Target, hydrogenase maturation factor HypA: MDGGTLKLMHEHALTQTLLELALKNAEGKRIVAVNLLLGEFSDERPEAIQFHWENISKGTQAEGAQLLFRPAQAEMKCLDCEAVFHPKDEEAECPNCKGYRVKLLSGDDVRLESIDVE

Starting minibinder, 67 residues: RIEIDAEPAPNEVTLRFRVDGEEVEIVAERLPDDGAVVFSVRPPPDPAAARFMGRFRRLAYRALRRQ

In silico complex, binder last:
């Protein structure tokens, strides 16, 4: 299975997980909008998620729902001083100690933030 | 004015960026113990290259993830 096929399967599985979570939280109500957090380190594409959503949501209470993507800041930890921070695009180093070794704690996924129901 | 060269390896990607003739190396490494991703930069970037470091780290992460 090549890298292109694995990515398509990953995006579908992610979208399925998001749909299942949205339907669970809706408790049978019709979903009109789904608010998603897109981590800044994620390489998931909103258009790919939208495409899979439209296909797999048919016949469910989420059919026709509007997907809304909002960016989410990453969190990092400096391996030299243990400071936790949100990285800025123009800064290479830890803001506390100026070290260059940093660990990614969060911000590499897509998460369900909320749903709007009728 | 920005050139990118990538060197993939098991659990590691090195990206080399040339910005205005200055080269900056970013390594994204997946740690064996917990799978966490760690970034390091060499040498310390000058101000022109520093403006792109967030983008460079994200590119390195995404390249690592695709391995």
């Amino acid at each position: 299975m090549d890298g292109g096929t694995l990515k398509l399967m990953h995006e579908h599985a992610l979208t399925q997980t998001l749909l299942e979570l949205a339907l669970k939280n809706a408790e049978g109500k019709r979903i009109v909008a789904v608010n998603l957090l897109l981590g800044e380190f994620s390489d998931e594409r909103p258009e790919a998620i939208q495409f899979h959503w439209e296909n797999i949501s048919k016949g469910t209470q989420a059919e026709g729902a509007q997907l809304l993507f909002r960016p989410a800041q990453a969190e990092m930890k400096c391996l030299d001083c243990e400071a936790v921070f949100h990285p800025k695009d123009e800064e290479a180093e830890c803001p506390n100690c100026k070290g260059y070794r940093v660990k990614l704690l969060s911000g590499d996924d897509v998460r369900l933030e909320s749903i709007d129901v009728e | 004015r920005i050139e990118i060269d990538a060197e993939p390896a098991p659990n590691e990607v090195t990206l080399r960026f040339r910005v205005d003739g200055e080269e900056v190396e970013i390594v994204a490494e997946r740690l064996p113990d917990d799978g966490a991703v760690v970034f390091s930069v060499r040498p310390p970037p000058d101000p022109a290259a520093a403006r792109f470091m967030g983008r460079f780290r994200r590119l390195a992460y995404r390249a690592l993830r695709r391995q």

The binder's fourth strand pairs with a target strand through backbone hydrogen bonds, binder V37 to target L104 and binder F39 to target V102. Binder F39 and the helix residues R57, R58 and Y61 surround target F41, while the helix's arginines reach the acidic target residues E40, D43, E44 and D89. All structures and outcomes here are computed, and none is confirmed by experiment.

## Variant 1

With R57Y and R62I, predicted binding is essentially unaffected. Y57 gives up hydrogen bonds to the backbone of target E91 and A92, but bonds to that of Y100 and adds packing against M76, A92 and V102. I62 loses its backbone partners yet still touches target D43. Gains and losses may cancel, and the starting design remains the baseline.

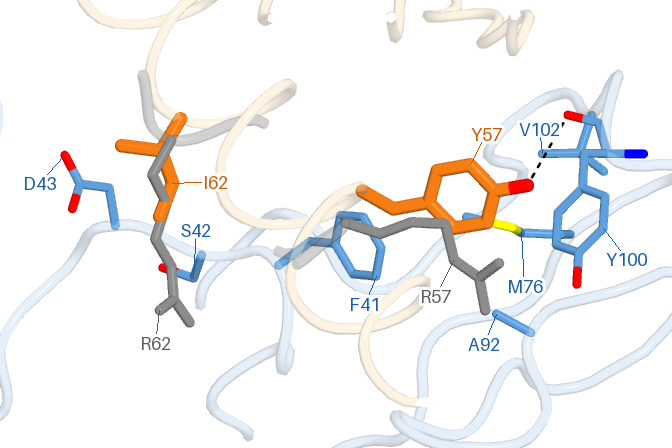
R57Y and R62I near target F41, D43 and M76, with old side chains gray, new ones orange and target residues blue. Only one of the repeated predictions is pictured each time, with dashes for its possible hydrogen bonds; only those that persist from model to model count as bonds in the text.

## Variant 2

F39P, M53F and R62M: a far worse predicted binder. No reliable complex emerges, so the new contacts are unknown. Proline lacks a backbone NH and could disrupt the pairing of position 39 with target V102, though the other changes may contribute.

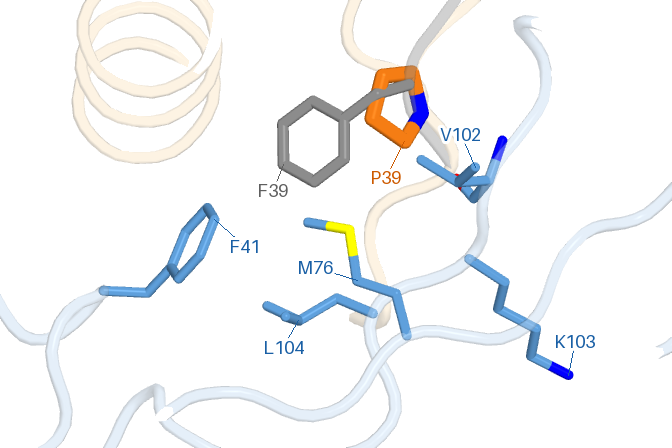
F39P overlaid on the baseline pose, near target F41, M76 and V102.

## Variant 3

For this binder, F39I with Y61W hinders predicted binding. I39 keeps the strand pairing but loses the ring's packing against target F41, M76 and V102. W61 retains the tyrosine's neighbours, trading a hydrogen bond with target D108 for one with the F41 backbone. A less filled hydrophobic patch may explain the decline.

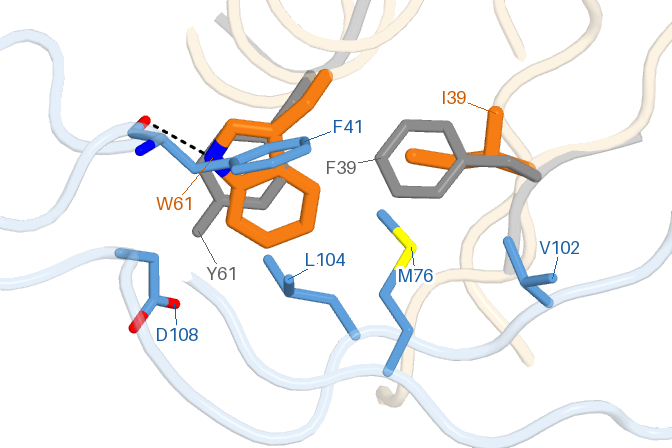
F39I and Y61W beside target F41, V102 and D108.

## Variant 4

With F39W, P45V and R66L, modelled binding stays about level. W39 keeps the phenylalanine's contacts and also reaches target L104, suggesting room for a larger ring. V45 packs where proline does, while L66 gives up the salt bridge to target D43. None is carried forward.

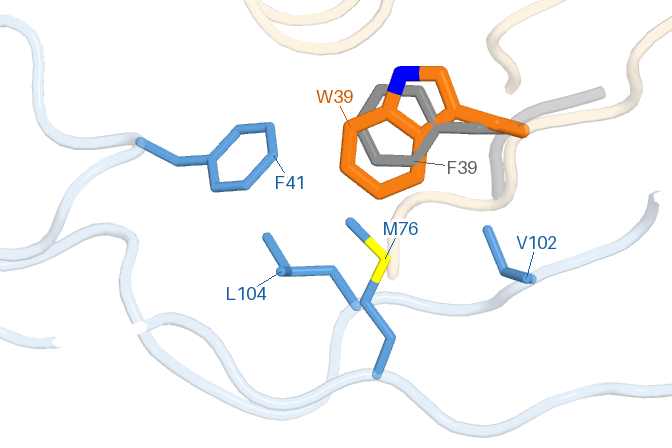
F39W among target F41, M76, V102 and L104.

## Variant 5

V37I, P44L and Y61M: a much weaker binder in prediction, with no dependable placement on the target. Methionine removes the ring that lies against target F41 and L104, along with its hydroxyl. That is a plausible cost, but it cannot be separated from the strand and loop changes.

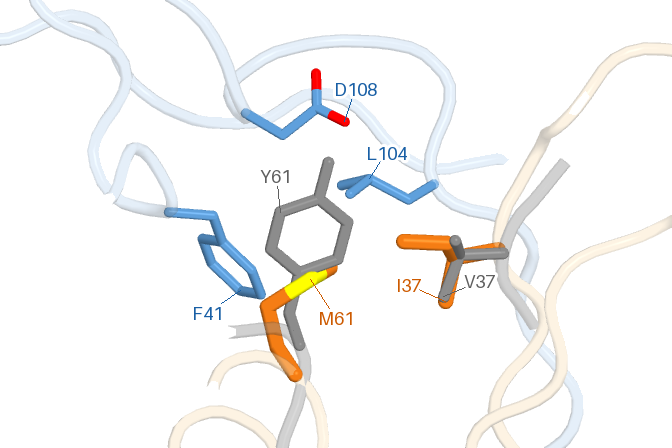
Y61M and V37I with target F41, L104 and D108.

## Variant 6

Together, V38A, Y61V and R62K hinder computed binding. A38 only grazes target L79 and K103, against which valine packs. V61 reaches target F41 but no longer L104 or D108, and K62 drops the arginine's hydrogen bonds. The smaller side chains probably cover too little surface.

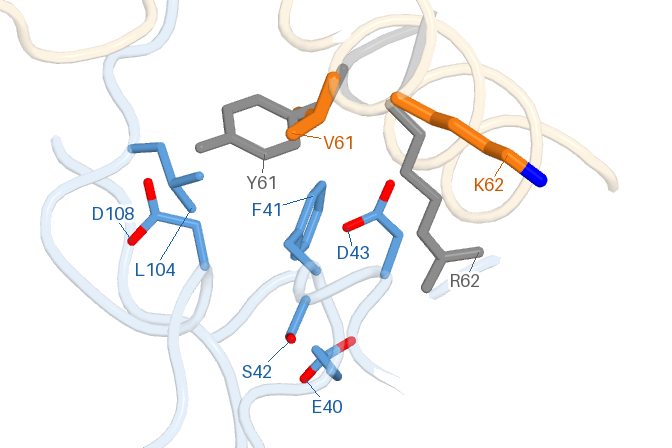
R62K and Y61V near target F41, D43 and L104.

## Variant 7

With A36G and R62K, predicted binding hardly moves. G36 loses most contact with target K103. K62 stays against target D43 without bonding to the backbone of E40 and S42, so those bonds appear dispensable. The baseline is still the starting design.

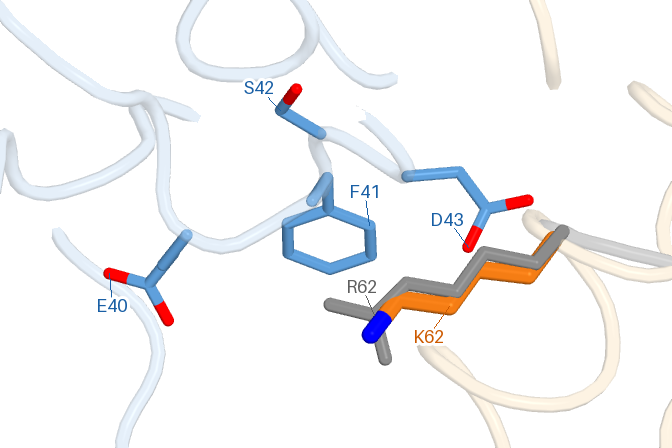
R62K beside target E40, S42 and D43.

## Variant 8

V38T and M53V: a better predicted binder, and the new baseline. T38, branched like valine and similarly suited to a strand, keeps the packing against target L79 and K103. V53 rests on target Y100 instead of A92, and binder residues 53 to 55 form backbone hydrogen bonds with target E90. The helix may sit better against this loop, although neither change is tested alone.

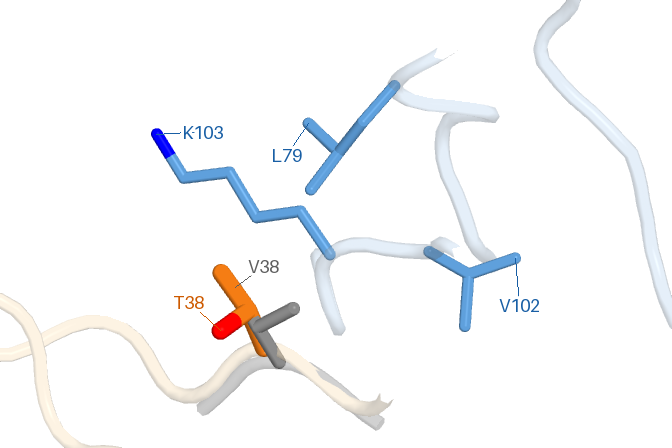
V38T with target L79, V102 and K103.

## Variant 9

For this binder, A36E, V41F and A50N are predicted to hinder binding. E36 gains a salt bridge to target K103 as binder D34 loses its own, so the added charge seems merely to swap partners. F41 on the binder makes less contact with target Y100 than valine does, and N50 stays peripheral. Binder V53 also loses its hold on target E90 and Y100.

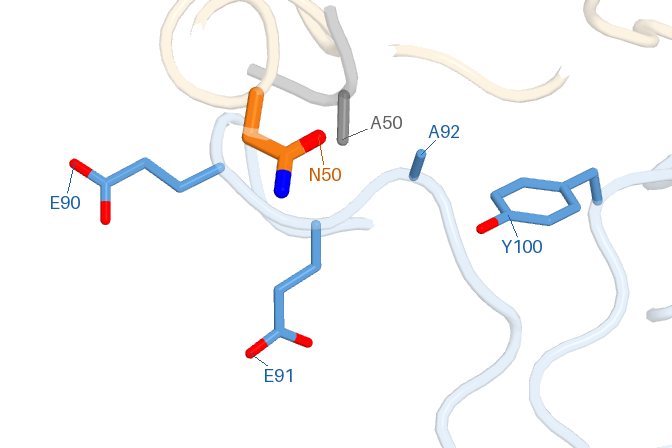
A50N near target E90, E91 and A92.

## Variant 10

With Y61D and R66H, predicted binding suffers badly, and no trustworthy complex forms. D61 replaces a ring with a negative charge where the baseline meets target F41, L104 and the acidic D108. Histidine, mostly neutral, is also unlikely to sustain the salt bridge to target D43.

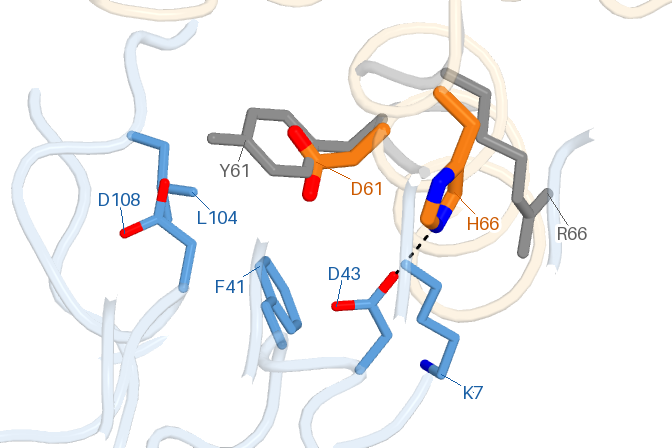
Y61D and R66H with target F41, D43 and D108.

## Variant 11

P45F and R65Y: a far poorer modelled binder, whose position on the target is uncertain. In the baseline, P45 leans on target Y100 and R65 only brushes D108, so the contacts do not explain so large a drop. Lost loop rigidity or positive charge may matter.

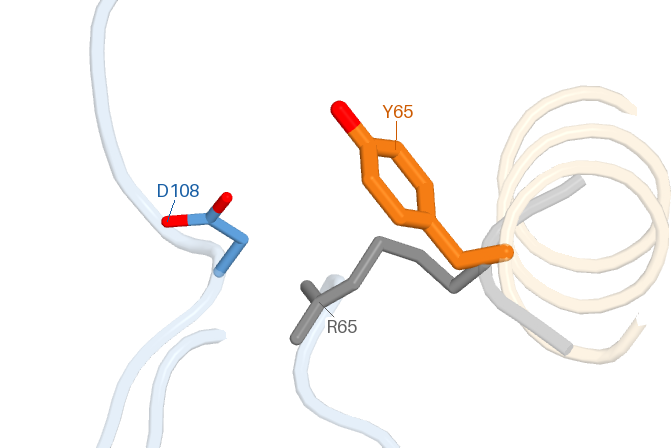
R65Y overlaid on the baseline pose, beside target D108.

## Variant 12

In combination, V53Y, R58Q and R62S greatly hinder predicted binding. Q58 still touches target F41 but cannot form the arginine's salt bridges to E40 and E90. Y53 shifts to target E91 and A92, the helix's backbone bonds to E90 disappear, and S62 hydrogen-bonds to target D43. Removing positive charge beside acidic loops is one likely cost.

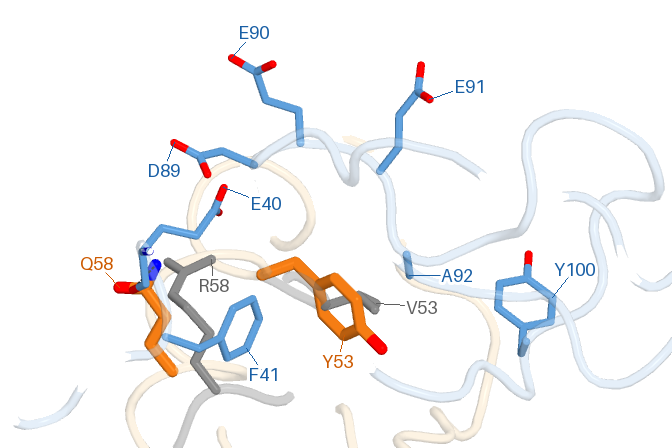
R58Q and V53Y near target E40, E90 and A92.

## Variant 13

With P44R, R58K and R62N, predicted binding improves, and all three enter the baseline. Where P44 has no stable contact, R44 lies along target K98 and Y100 and bonds to the K98 backbone. K58 keeps the charge, pairing with target E40 and D89, and N62 bonds to the backbone of target F41. Together these appear to outweigh the loss of the helix's backbone bonds to target E90.

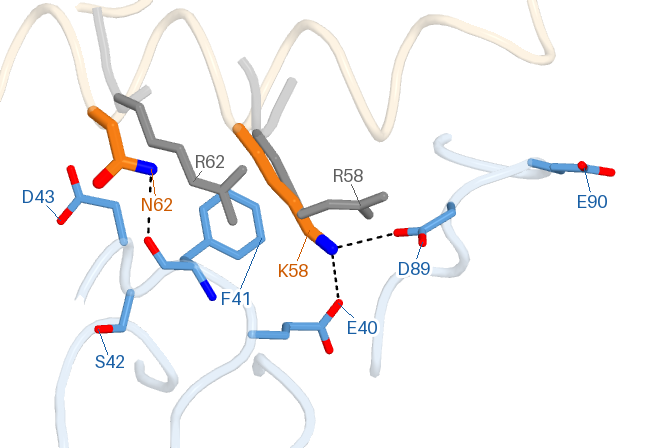
R58K and R62N beside target E40, F41 and D89.

## Variant 14

F52H and R65K: little change in expected binding, and the baseline stands. Position 52 makes no lasting target contact either way. K65 exchanges a hydrogen bond to the backbone of target D108 for a salt bridge with D43, apparently an even trade.

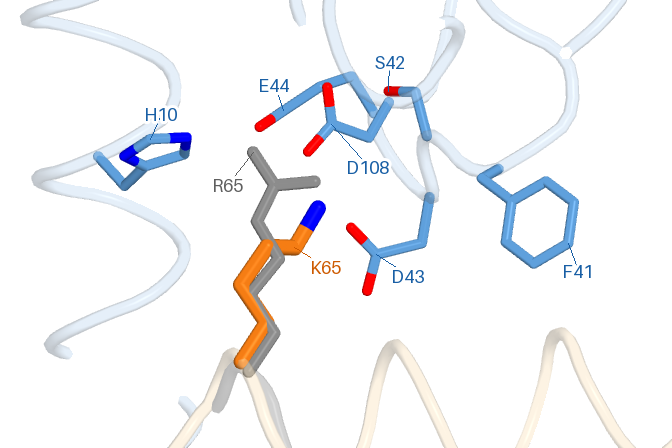
R65K near target D43, E44 and D108.

## Variant 15

For this binder, R1P, F52H and G54L help predicted binding and are carried forward. G54 offers only a backbone bond to target D89, whereas L54 packs against target F41 and P87. Binder R57 also regains contact with F41, while P1 and H52 stay off the interface. Fuller burial of target F41 is a reasonable explanation, though no variant isolates G54L.

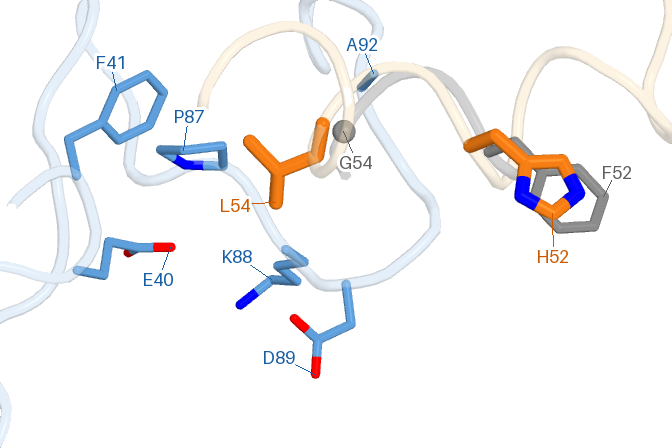
G54L and F52H with target F41, P87 and D89.

## Variant 16

With R57M, N62F and R65K, computed binding is about the same, so the changes are not kept. M57 packs against target F41 and A92, and F62 against F41, S42 and D43, but both forgo hydrogen bonds. K65 loses the arginine's salt bridges to target D43 and D108. Added packing may offset the lost polar contacts.

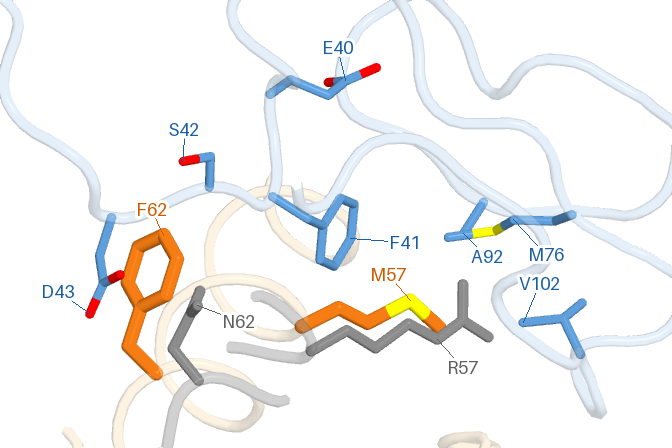
R57M and N62F near target F41, D43 and A92.

## Resulting design

The best design carries R1P, V38T, P44R, F52H, M53V, G54L, R58K and R62N. It is predicted to bind far better than the start, with a confidently modelled interface.

Final sequence: PIEIDAEPAPNEVTLRFRVDGEEVEIVAERLPDDGAVTFSVRPRPDPAAARHVLRFRKLAYNALRRQ

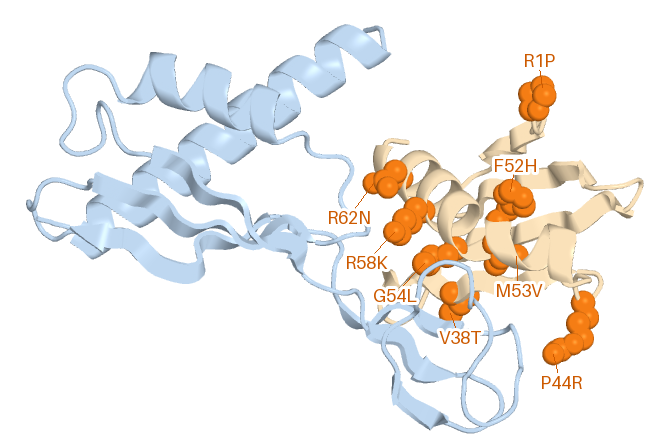
The final complex, with the target pale blue, the binder pale orange and side chains that differ from the start as orange spheres.

The predictions favor a binder that pairs its strand with target V102 and L104 and encloses target F41. That suggests an aromatic residue at binder position 39 (phenylalanine or tryptophan), tyrosine at 61 and a hydrophobic side chain such as leucine at 54. Threonine at 38 and valine at 53, both small and branched, do well together.

Around this core, the predictions favor positive charge at binder position 58, facing target E40, and arginine at 44, reaching target E93, K98 and Y100. Arginines at 65 and 66 complement the acidic patch around target D43, although some replacements there are tolerated, as at 57 and 62. Since every variant combines changes, these preferences are inferences. The choices to avoid, on the same evidence, are proline or isoleucine at 39, a non-aromatic residue at 61, a neutral residue at 58, and bulky aromatics at 45 and 65 together.